# Nanobody mutants against a Sphingobium DUF3168 protein

The target was a DUF3168 domain-containing protein from Sphingobium.

Target sequence: MSAEVTVRAAAIAALREDTVLMDGLNGLFDGQPVRASVPYAVVGECLASDWGGKGLDGRELRLSISLHDAGETPGRLAMLLGRIEPVVQAADGGEGWRIVGVRLIRSRLVKARDRDGWQAVVDYRLRVVREG

Starting nanobody, numbered sequentially along the chain: QVQLVETGGGLVQPGGSLRLSCTASGFTVRDNFMNWVRQAPGKGLEWLSSIVPNTDFTLYADSVKGRFTISRDNAKNTLYLQMNSLQPDDTAVYFCAKAKVTKESNGYDYWGQGTQVTVSS

Predicted starting complex, target first:
């Protein structure tokens, strides 16, 4: 199975298993939901490219997670992202893949189009090698 | 009694640097969501940065990412904002703010009086 499918699924499972994170969210969704109550998280695209040198069967993945909230401050988003960070940093790769590196490569916070909305997007770079 | 006091503002030339400090009393900076917010002349409040309680996790607005760094010194109960590559559009009053963040609440509950930063030739 491809790295991006396997590792993305493992990341979703790891996030859903973190009880402190899940108690802070009204939902964590695999792709965009039709409707959801804030605060909620969306695990977005996981893009893959080849990585490594000769003899290394590796992939470089970009995993996007977005968070959505309302209110005066991005504080709930900041708390939730702080909880997501260690889960992603510690993620395993699932069947057939081993994560050898995780790096936050982009963090962006924007006020949503309405006056009370907040959105954060974080992109993680994961470097993985085939196991077996 | 909760109090936040900002210092370190002033006049600086474009491209310059400043470090703002925010000393807290009545609560522990480490245990709370701490924020830097600014208000430019004639504008609304603009959130700049947050630091997550009991972690090193930080978040930045796109307008300041790569130029500003939030940090804290838990021994001094002080929040910092290191501001580099300052431009005239950074001219504003800068506030340190504590947020009350729960499943039911997401707002600022305490503010400092602010410190003026002016970036001008």
């Amino acid at each position: 199975m491809s790295a991006e499918v396997t590792v993305r699924a493992a990341a979703i499972a790891a996030l859903r298993e973190d009880t402190v994170l899940m108690d802070g969210l009204n939902g964590l969704f695999d792709g965009q939901p039709v409707r959801a109550s804030v605060p909620y998280a969306v695990v977005g695209e996981c893009l893959a490219s080849d990585w490594g040198g000769k003899g290394l069967d590796g992939r470089e993945l970009r995993l996007s997670i977005s968070l959505h909230d309302a209110g005066e401050t991005p504080g709930r988003l900041a708390m939730l992202l702080g909880r997501i960070e260690p889960v992603v940093q510690a993620a395993d790769g699932g069947e057939g893949w081993r994560i050898v590196g995780v790096r936050l490569i982009r963090s962006r916070l924007v006020k949503a189009r309405d006056r009370d909305g907040w959105q954060a997007v974080v992109d993680y770079r994961l470097r993985v090698v085939r196991e077996g | 009694q909760v109090q936040l006091v900002e210092t370190g503002g002033g006049l600086v030339q474009p491209g310059g640097s400043l470090r703002l400090s925010c000393t807290a009393s009545g609560f522990t900076v480490r245990d709370n969501f701490m924020n830097w917010v600014r208000q430019a002349p004639g504008k609304g409040l603009e959130w700049l940065s947050s630091i997550v309680p009991n972690t090193d996790f930080t978040l930045y607005a796109d307008s300041v990412k790569g130029r500003f760094t939030i940090s804290r010194d838990n021994a001094k109960n002080t929040l910092y904002l290191q501001m580099n590559s300052l431009q005239p559009d950074d001219t504003a009053v800068y506030f340190c703010a504590k947020a009350k963040v729960t499943k039911e609440s997401n707002g600022y509950d305490y503010w400092g009086q602010g410190t003026q930063v002016t970036v001008s030739s």

All structures and outcomes described here were computed by a model, and none was measured in an experiment.

## Ala99 to Glu and Thr102 to Glu

With Ala99 to Glu and Thr102 to Glu in CDR3, the nanobody's predicted grip loosened sharply relative to the starting design, which served as the reference. Ala99 had grazed target Thr73, and the backbone of Thr102 had hydrogen-bonded to target Arg76. The mutant could not be placed reliably, and the effects of the two new charges could not be separated.

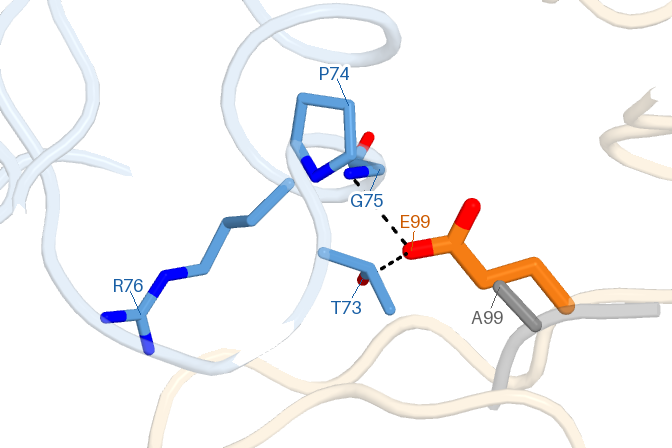
Ala99 to Glu, with the old side chain in gray, the new one in orange and target Thr73, Pro74, Gly75 and Arg76 in blue. Throughout, dashed lines are the polar contacts of just the one model drawn; the discussion ignores those that don't recur across predictions.

## Val101 to Glu

The Val101 to Glu mutant fell far short of the reference in predicted binding. This CDR3 valine had packed against target Gly75, Arg76 and Met79, whereas glutamate gave no dependable pose. Despite the nearby arginine, the patch probably suited a compact nonpolar side chain better than a carboxylate, which is costly to remove from water.

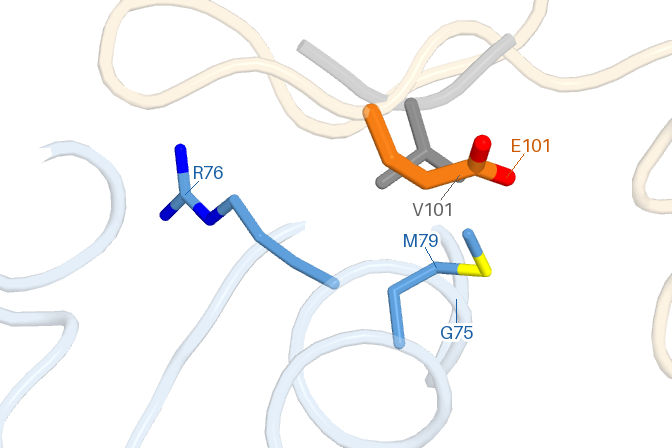
Val101 to Glu beside target Gly75, Arg76 and Met79.

## Phe33 to Tyr and Ala99 to Leu

Following Phe33 to Tyr and Ala99 to Leu, the target was expected to be bound less well than by the reference. Phe33 in CDR1 had rested on Ala78 and Met79 of the target helix, and Ala99 had just reached target Thr73. The mutant's placement was uncertain. Either a hydroxyl beside that nonpolar patch or extra bulk at position 99 could have been responsible.

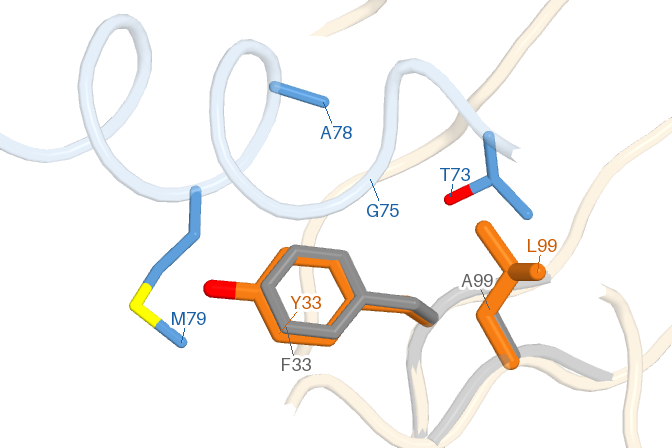
Phe33 to Tyr and Ala99 to Leu, overlaid on the reference pose with target Thr73, Gly75, Ala78 and Met79.

## Ala99 to His

Ala99 to His seemed to hurt predicted binding. Alanine's light contact with target Thr73 gave way to a complex with no trustworthy pose. Because this mutation stood alone, it implicated position 99 directly, perhaps because a ring needed more room than the target loop allowed.

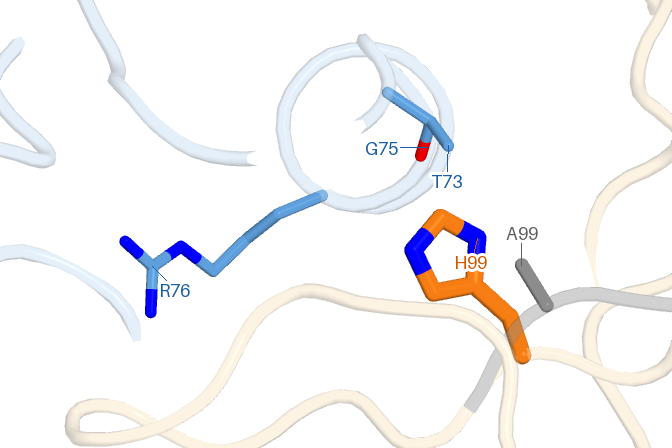
Ala99 to His near target Thr73, Gly75 and Arg76.

## Thr58 to Val and Ala99 to Leu

The model estimated that Thr58 to Val with Ala99 to Leu diminished binding. Thr58 in CDR2 had made no consistent target contact, and the mutant's position was unresolved. Enlarging Ala99 beside target Thr73 seemed the likelier cause, given the histidine result, although leucine was not tested alone. The starting design remained the reference.

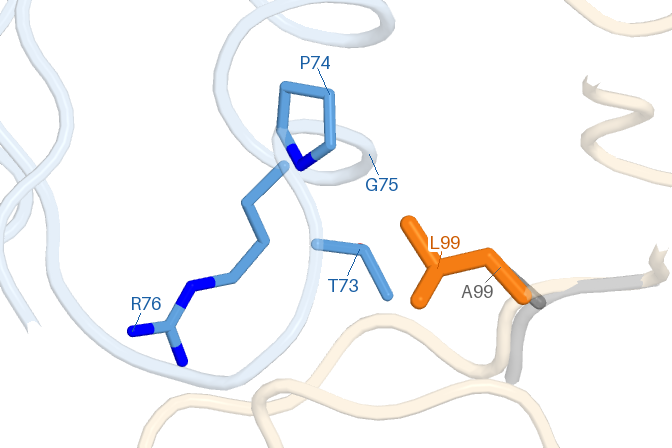
Ala99 to Leu, overlaid on the reference pose with target Thr73, Pro74, Gly75 and Arg76.

## Gly107 to Arg

The predicted grip of the Gly107 to Arg mutant tightened, and it became the reference. The CDR3 glycine had only brushed target Glu72 and Thr73, whereas arginine packed against Glu72. Its long side chain and positive charge plausibly suited this acidic residue, although no salt bridge was seen.

Nearby, the backbone of binder Tyr108 gained a hydrogen bond to target Glu72. Binder Asn106 gained packing against target Thr73 but lost its bond to the target's Arg76 backbone, and binder Val52 lost contact with target Gly82.

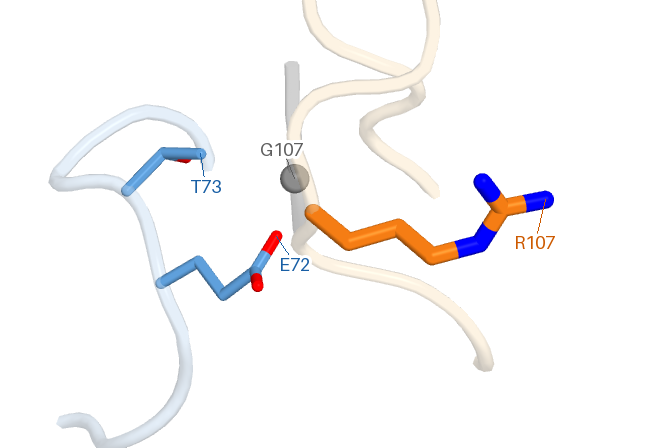
Gly107 to Arg beside target Glu72 and Thr73.

## Ser50 to Arg and Phe57 to Ile

The mutant combining Ser50 to Arg and Phe57 to Ile greatly underperformed the reference in modelled binding. In CDR2, Ser50 had lightly touched target Pro74, while Phe57 had covered Ala78, Leu81 and Gly82 on the target helix. No reliable pose emerged. Arginine may have crowded the target loop, or isoleucine may have been a poor substitute for the broad aromatic face.

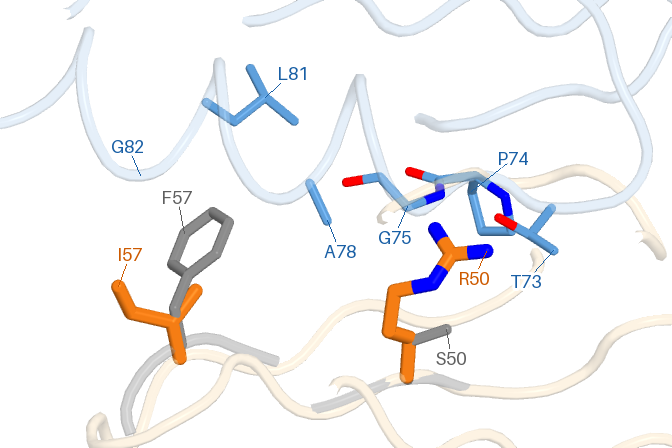
Ser50 to Arg and Phe57 to Ile, overlaid on the reference pose with target Pro74, Ala78, Leu81 and Gly82.

## Thr102 to Trp

After Thr102 to Trp, the target was predicted to be bound far more weakly. Thr102 made only glancing contact with target Arg76 in this reference, so lost contacts did not explain the size of the drop. The mutant could not be positioned with confidence, and the large indole may have disturbed the shape of CDR3.

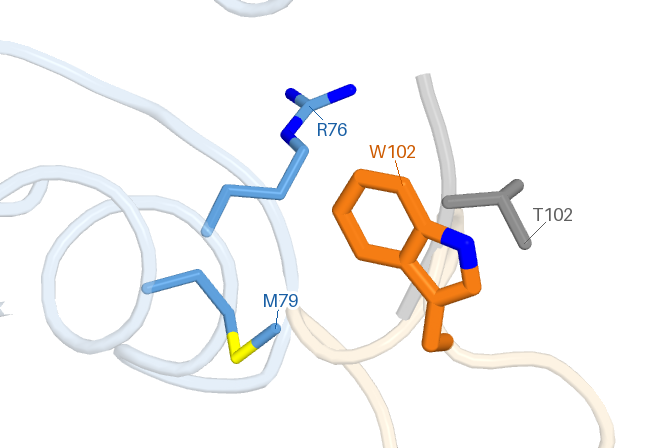
Thr102 to Trp, overlaid on the reference pose with target Arg76 and Met79.

## Ala99 to Arg

Ala99 to Arg appeared to hurt computed binding badly. Alanine packed against target Thr73 in the reference, and arginine left no convincing pose. Together with the glutamate, leucine and histidine mutants, this suggested a tight space best filled by a small side chain.

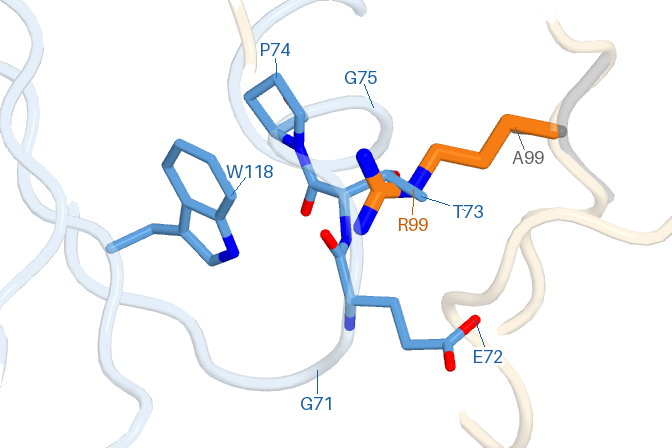
Ala99 to Arg, overlaid on the reference pose with target Gly71 through Gly75 and Trp118.

## Asn106 to Glu

By the model's estimate, Asn106 to Glu reduced binding. This CDR3 asparagine had hydrogen-bonded to target Asp69 and Thr73 and to the backbones of Ala70 and Thr73, while its own backbone paired with that of target Glu72. Glutamate lost these bonds. It packed against target Gly71 and Arg76 and formed a salt bridge with Arg76, but also sat close to the negative Asp69.

Repulsion and lost hydrogen bonds probably outweighed the new ion pair. Elsewhere, binder Lys65 gained a hydrogen bond to target Ser107, and binder Leu59 lost its packing on target Leu109.

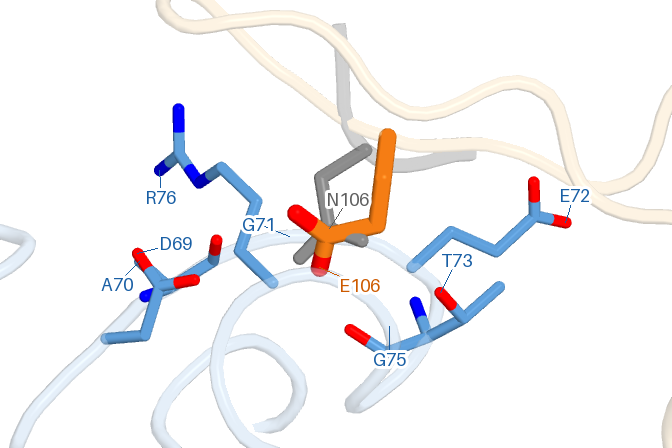
Asn106 to Glu among target Asp69, Ala70, Gly71, Glu72, Thr73 and Arg76.

## Glu104 to Asn

With Glu104 to Asn, the predicted grip stayed about the same, and the mutation was not kept. Glutamate had only skimmed target Arg76, and asparagine made no lasting contact, suggesting that this CDR3 side chain contributed little to the interface.

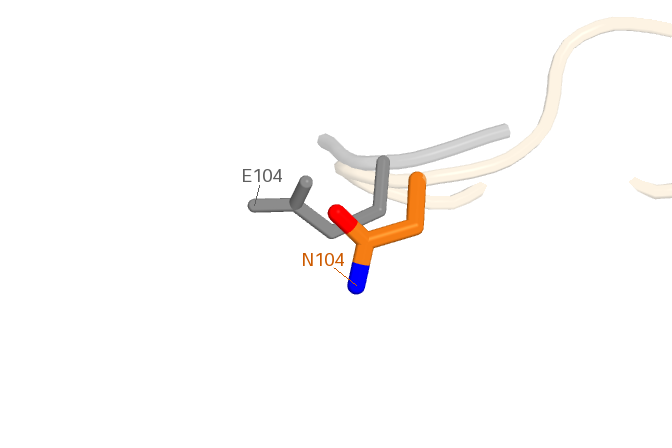
Glu104 to Asn, with no target residue near enough to be drawn.

## Lys103 to Trp and Asn106 to Leu

The mutant with Lys103 to Trp and Asn106 to Leu trailed far behind the reference in predicted binding. Lys103 had hydrogen-bonded to the backbone of target Asp23 and, through its own backbone, to target Arg76. Asn106 had supplied the polar network along the target loop. Either bulky replacement might have fitted poorly, but without a dependable pose or separate mutants the cause stayed open.

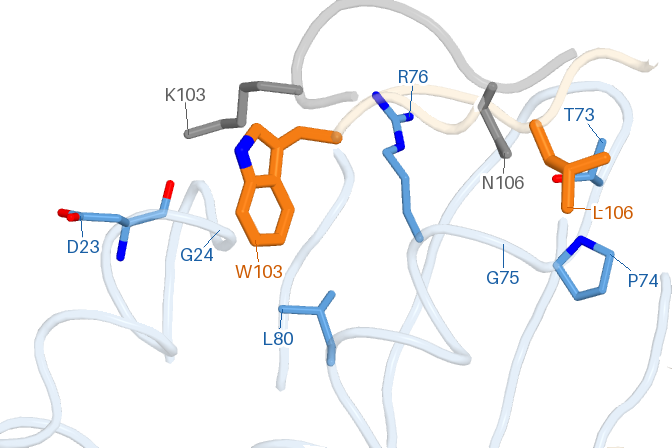
Lys103 to Trp and Asn106 to Leu, overlaid on the reference pose with target Asp23, Gly24, Thr73 and Arg76.

## Arg107 to Glu and Tyr108 to Pro

Following Arg107 to Glu and Tyr108 to Pro, the target was expected to be bound much less well. Both original residues had packed against target Glu72, and Tyr108 had also contacted target Thr73 and made a backbone hydrogen bond to Glu72. The mutant had no settled placement. Glutamate could have repelled Glu72, while proline removed both the aromatic ring and the backbone amide hydrogen.

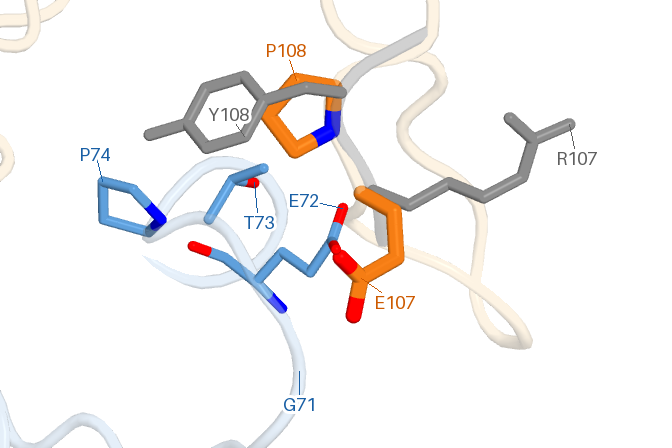
Arg107 to Glu and Tyr108 to Pro, overlaid on the reference pose with target Gly71 through Pro74.

## Lys103 to Gln

Lys103 to Gln seemed to matter little for predicted binding and was not carried forward. The hydrogen bond to the backbone of target Asp23 disappeared, while the bond from the binder's backbone to target Arg76 survived. Lysine's charge and side-chain bond therefore appeared dispensable.

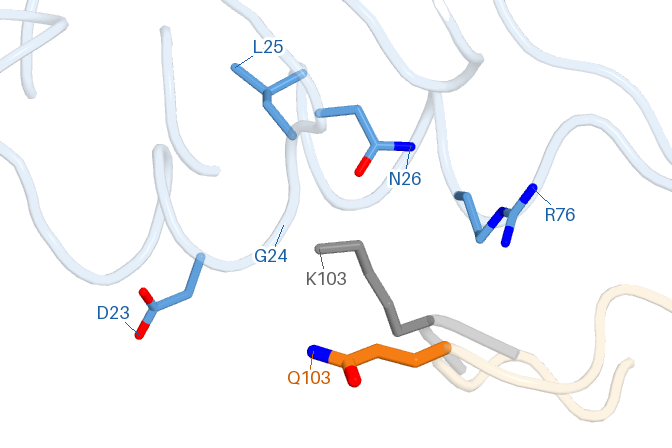
Lys103 to Gln near target Asp23 through Asn26 and Arg76.

## Lys103 to Arg and Asn106 to Val

The model estimated that Lys103 to Arg with Asn106 to Val boosted binding, and both joined Arg107 in the reference. Arg103 lost lysine's hydrogen bonds and only grazed target Asn26 and Arg76. Val106 gave up asparagine's side-chain bonds but kept the backbone pairing with target Glu72 and the packing against Thr73 and Arg76.

Binder Asn35 and Ser50 gained hydrogen bonds to target Thr73, and binder Leu59 gained packing against target Pro74. Binder Phe33 and Val101 lost contact with target Ala78 and Gly75, respectively, and binder Asp62 lost a salt bridge to target Arg108.

Compact valine may have fitted where the longer glutamate and leucine did not, with Thr73 finding other polar partners. Neither mutation was tested alone, so the gain belonged to the pair.

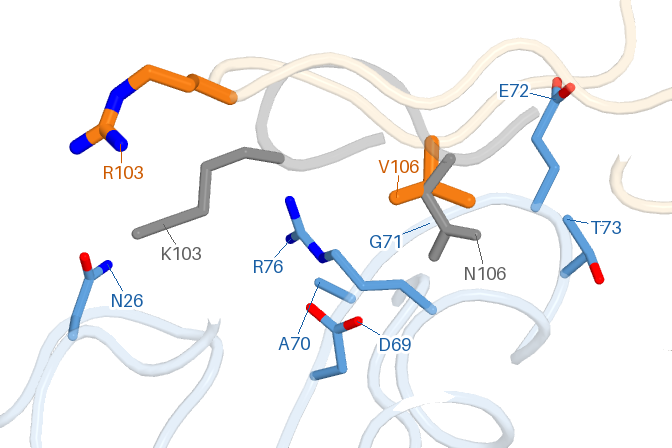
Lys103 to Arg and Asn106 to Val with target Asn26, Asp69, Glu72, Thr73 and Arg76.

## Ser50 to Asp

The modelled grip of the Ser50 to Asp mutant tightened, making it the reference. Serine's hydrogen bond to target Thr73 was replaced by one from aspartate to the backbone of Gly75, at the start of the target helix. A helix's first turn exposes amide groups and carries partial positive charge, which plausibly favored a short acidic side chain. That reading also fitted the poor result of the mutant containing Arg50.

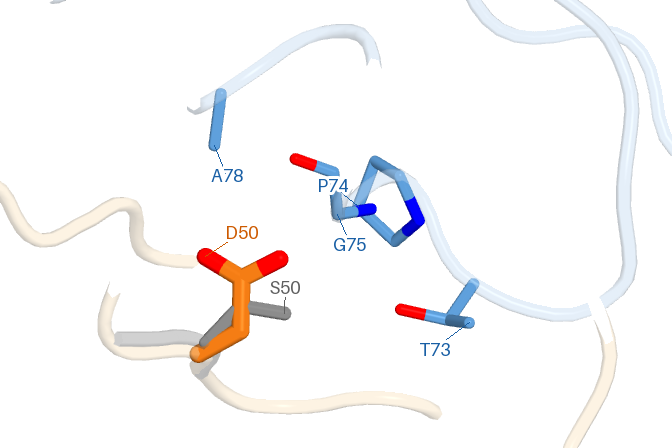
Ser50 to Asp beside target Thr73, Pro74, Gly75 and Ala78.

## Tyr108 to Ala

The Tyr108 to Ala mutant ranked far below the reference in predicted binding. Tyrosine had packed against target Glu72 and Thr73 and bonded to Glu72 through its backbone, whereas alanine yielded no reliable pose. Since alanine could in principle retain the backbone bond, the loss pointed to the aromatic side chain, as a packing surface or a support for CDR3.

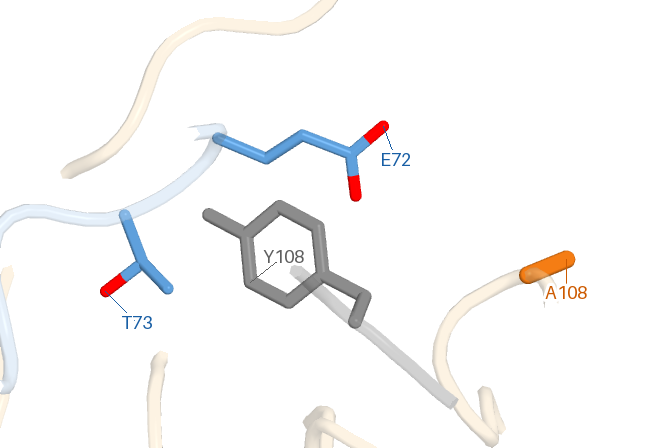
Tyr108 to Ala, overlaid on the reference pose with target Glu72 and Thr73.

## The best design and what the predictions favored

The best design carried Ser50 to Asp, Lys103 to Arg, Asn106 to Val and Gly107 to Arg. Its predicted binding was far better than that of the start, and its interface was modelled with moderate confidence.

Final sequence: QVQLVETGGGLVQPGGSLRLSCTASGFTVRDNFMNWVRQAPGKGLEWLSDIVPNTDFTLYADSVKGRFTISRDNAKNTLYLQMNSLQPDDTAVYFCAKAKVTRESVRYDYWGQGTQVTVSS

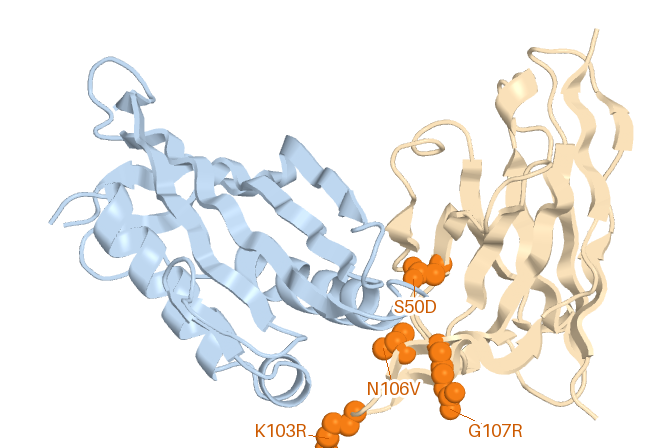
The whole final complex, with the target in pale blue, the binder in pale orange and side chains that differ from the start as orange spheres.

The predictions favored a nonpolar surface against the target helix from Gly75 to Gly82, supplied by binder Phe33, Val52, Phe57, Leu59 and Val101. Framework Trp47 covered target Pro74, Leu109 and Trp118, and binder Lys65 bonded to the backbone of target Ser107. Of these binder positions, only 101 was tested alone.

At the start of the helix and the loop before it, the favored binder offered short polar side chains, Asp50 for target Gly75 and Asn35 for target Thr73. In CDR3, it combined a small Ala99, a compact Val106, a positive Arg107 and an aromatic Tyr108 around target Glu72 and Thr73. Binder positions 102 and 103 held target Arg76 through their backbones, and 103 and 104 tolerated neutral polar replacements.

The predictions argued against bulk at binder positions 99 and 102, glutamate at 101 or 106, and loss of the ring at 108.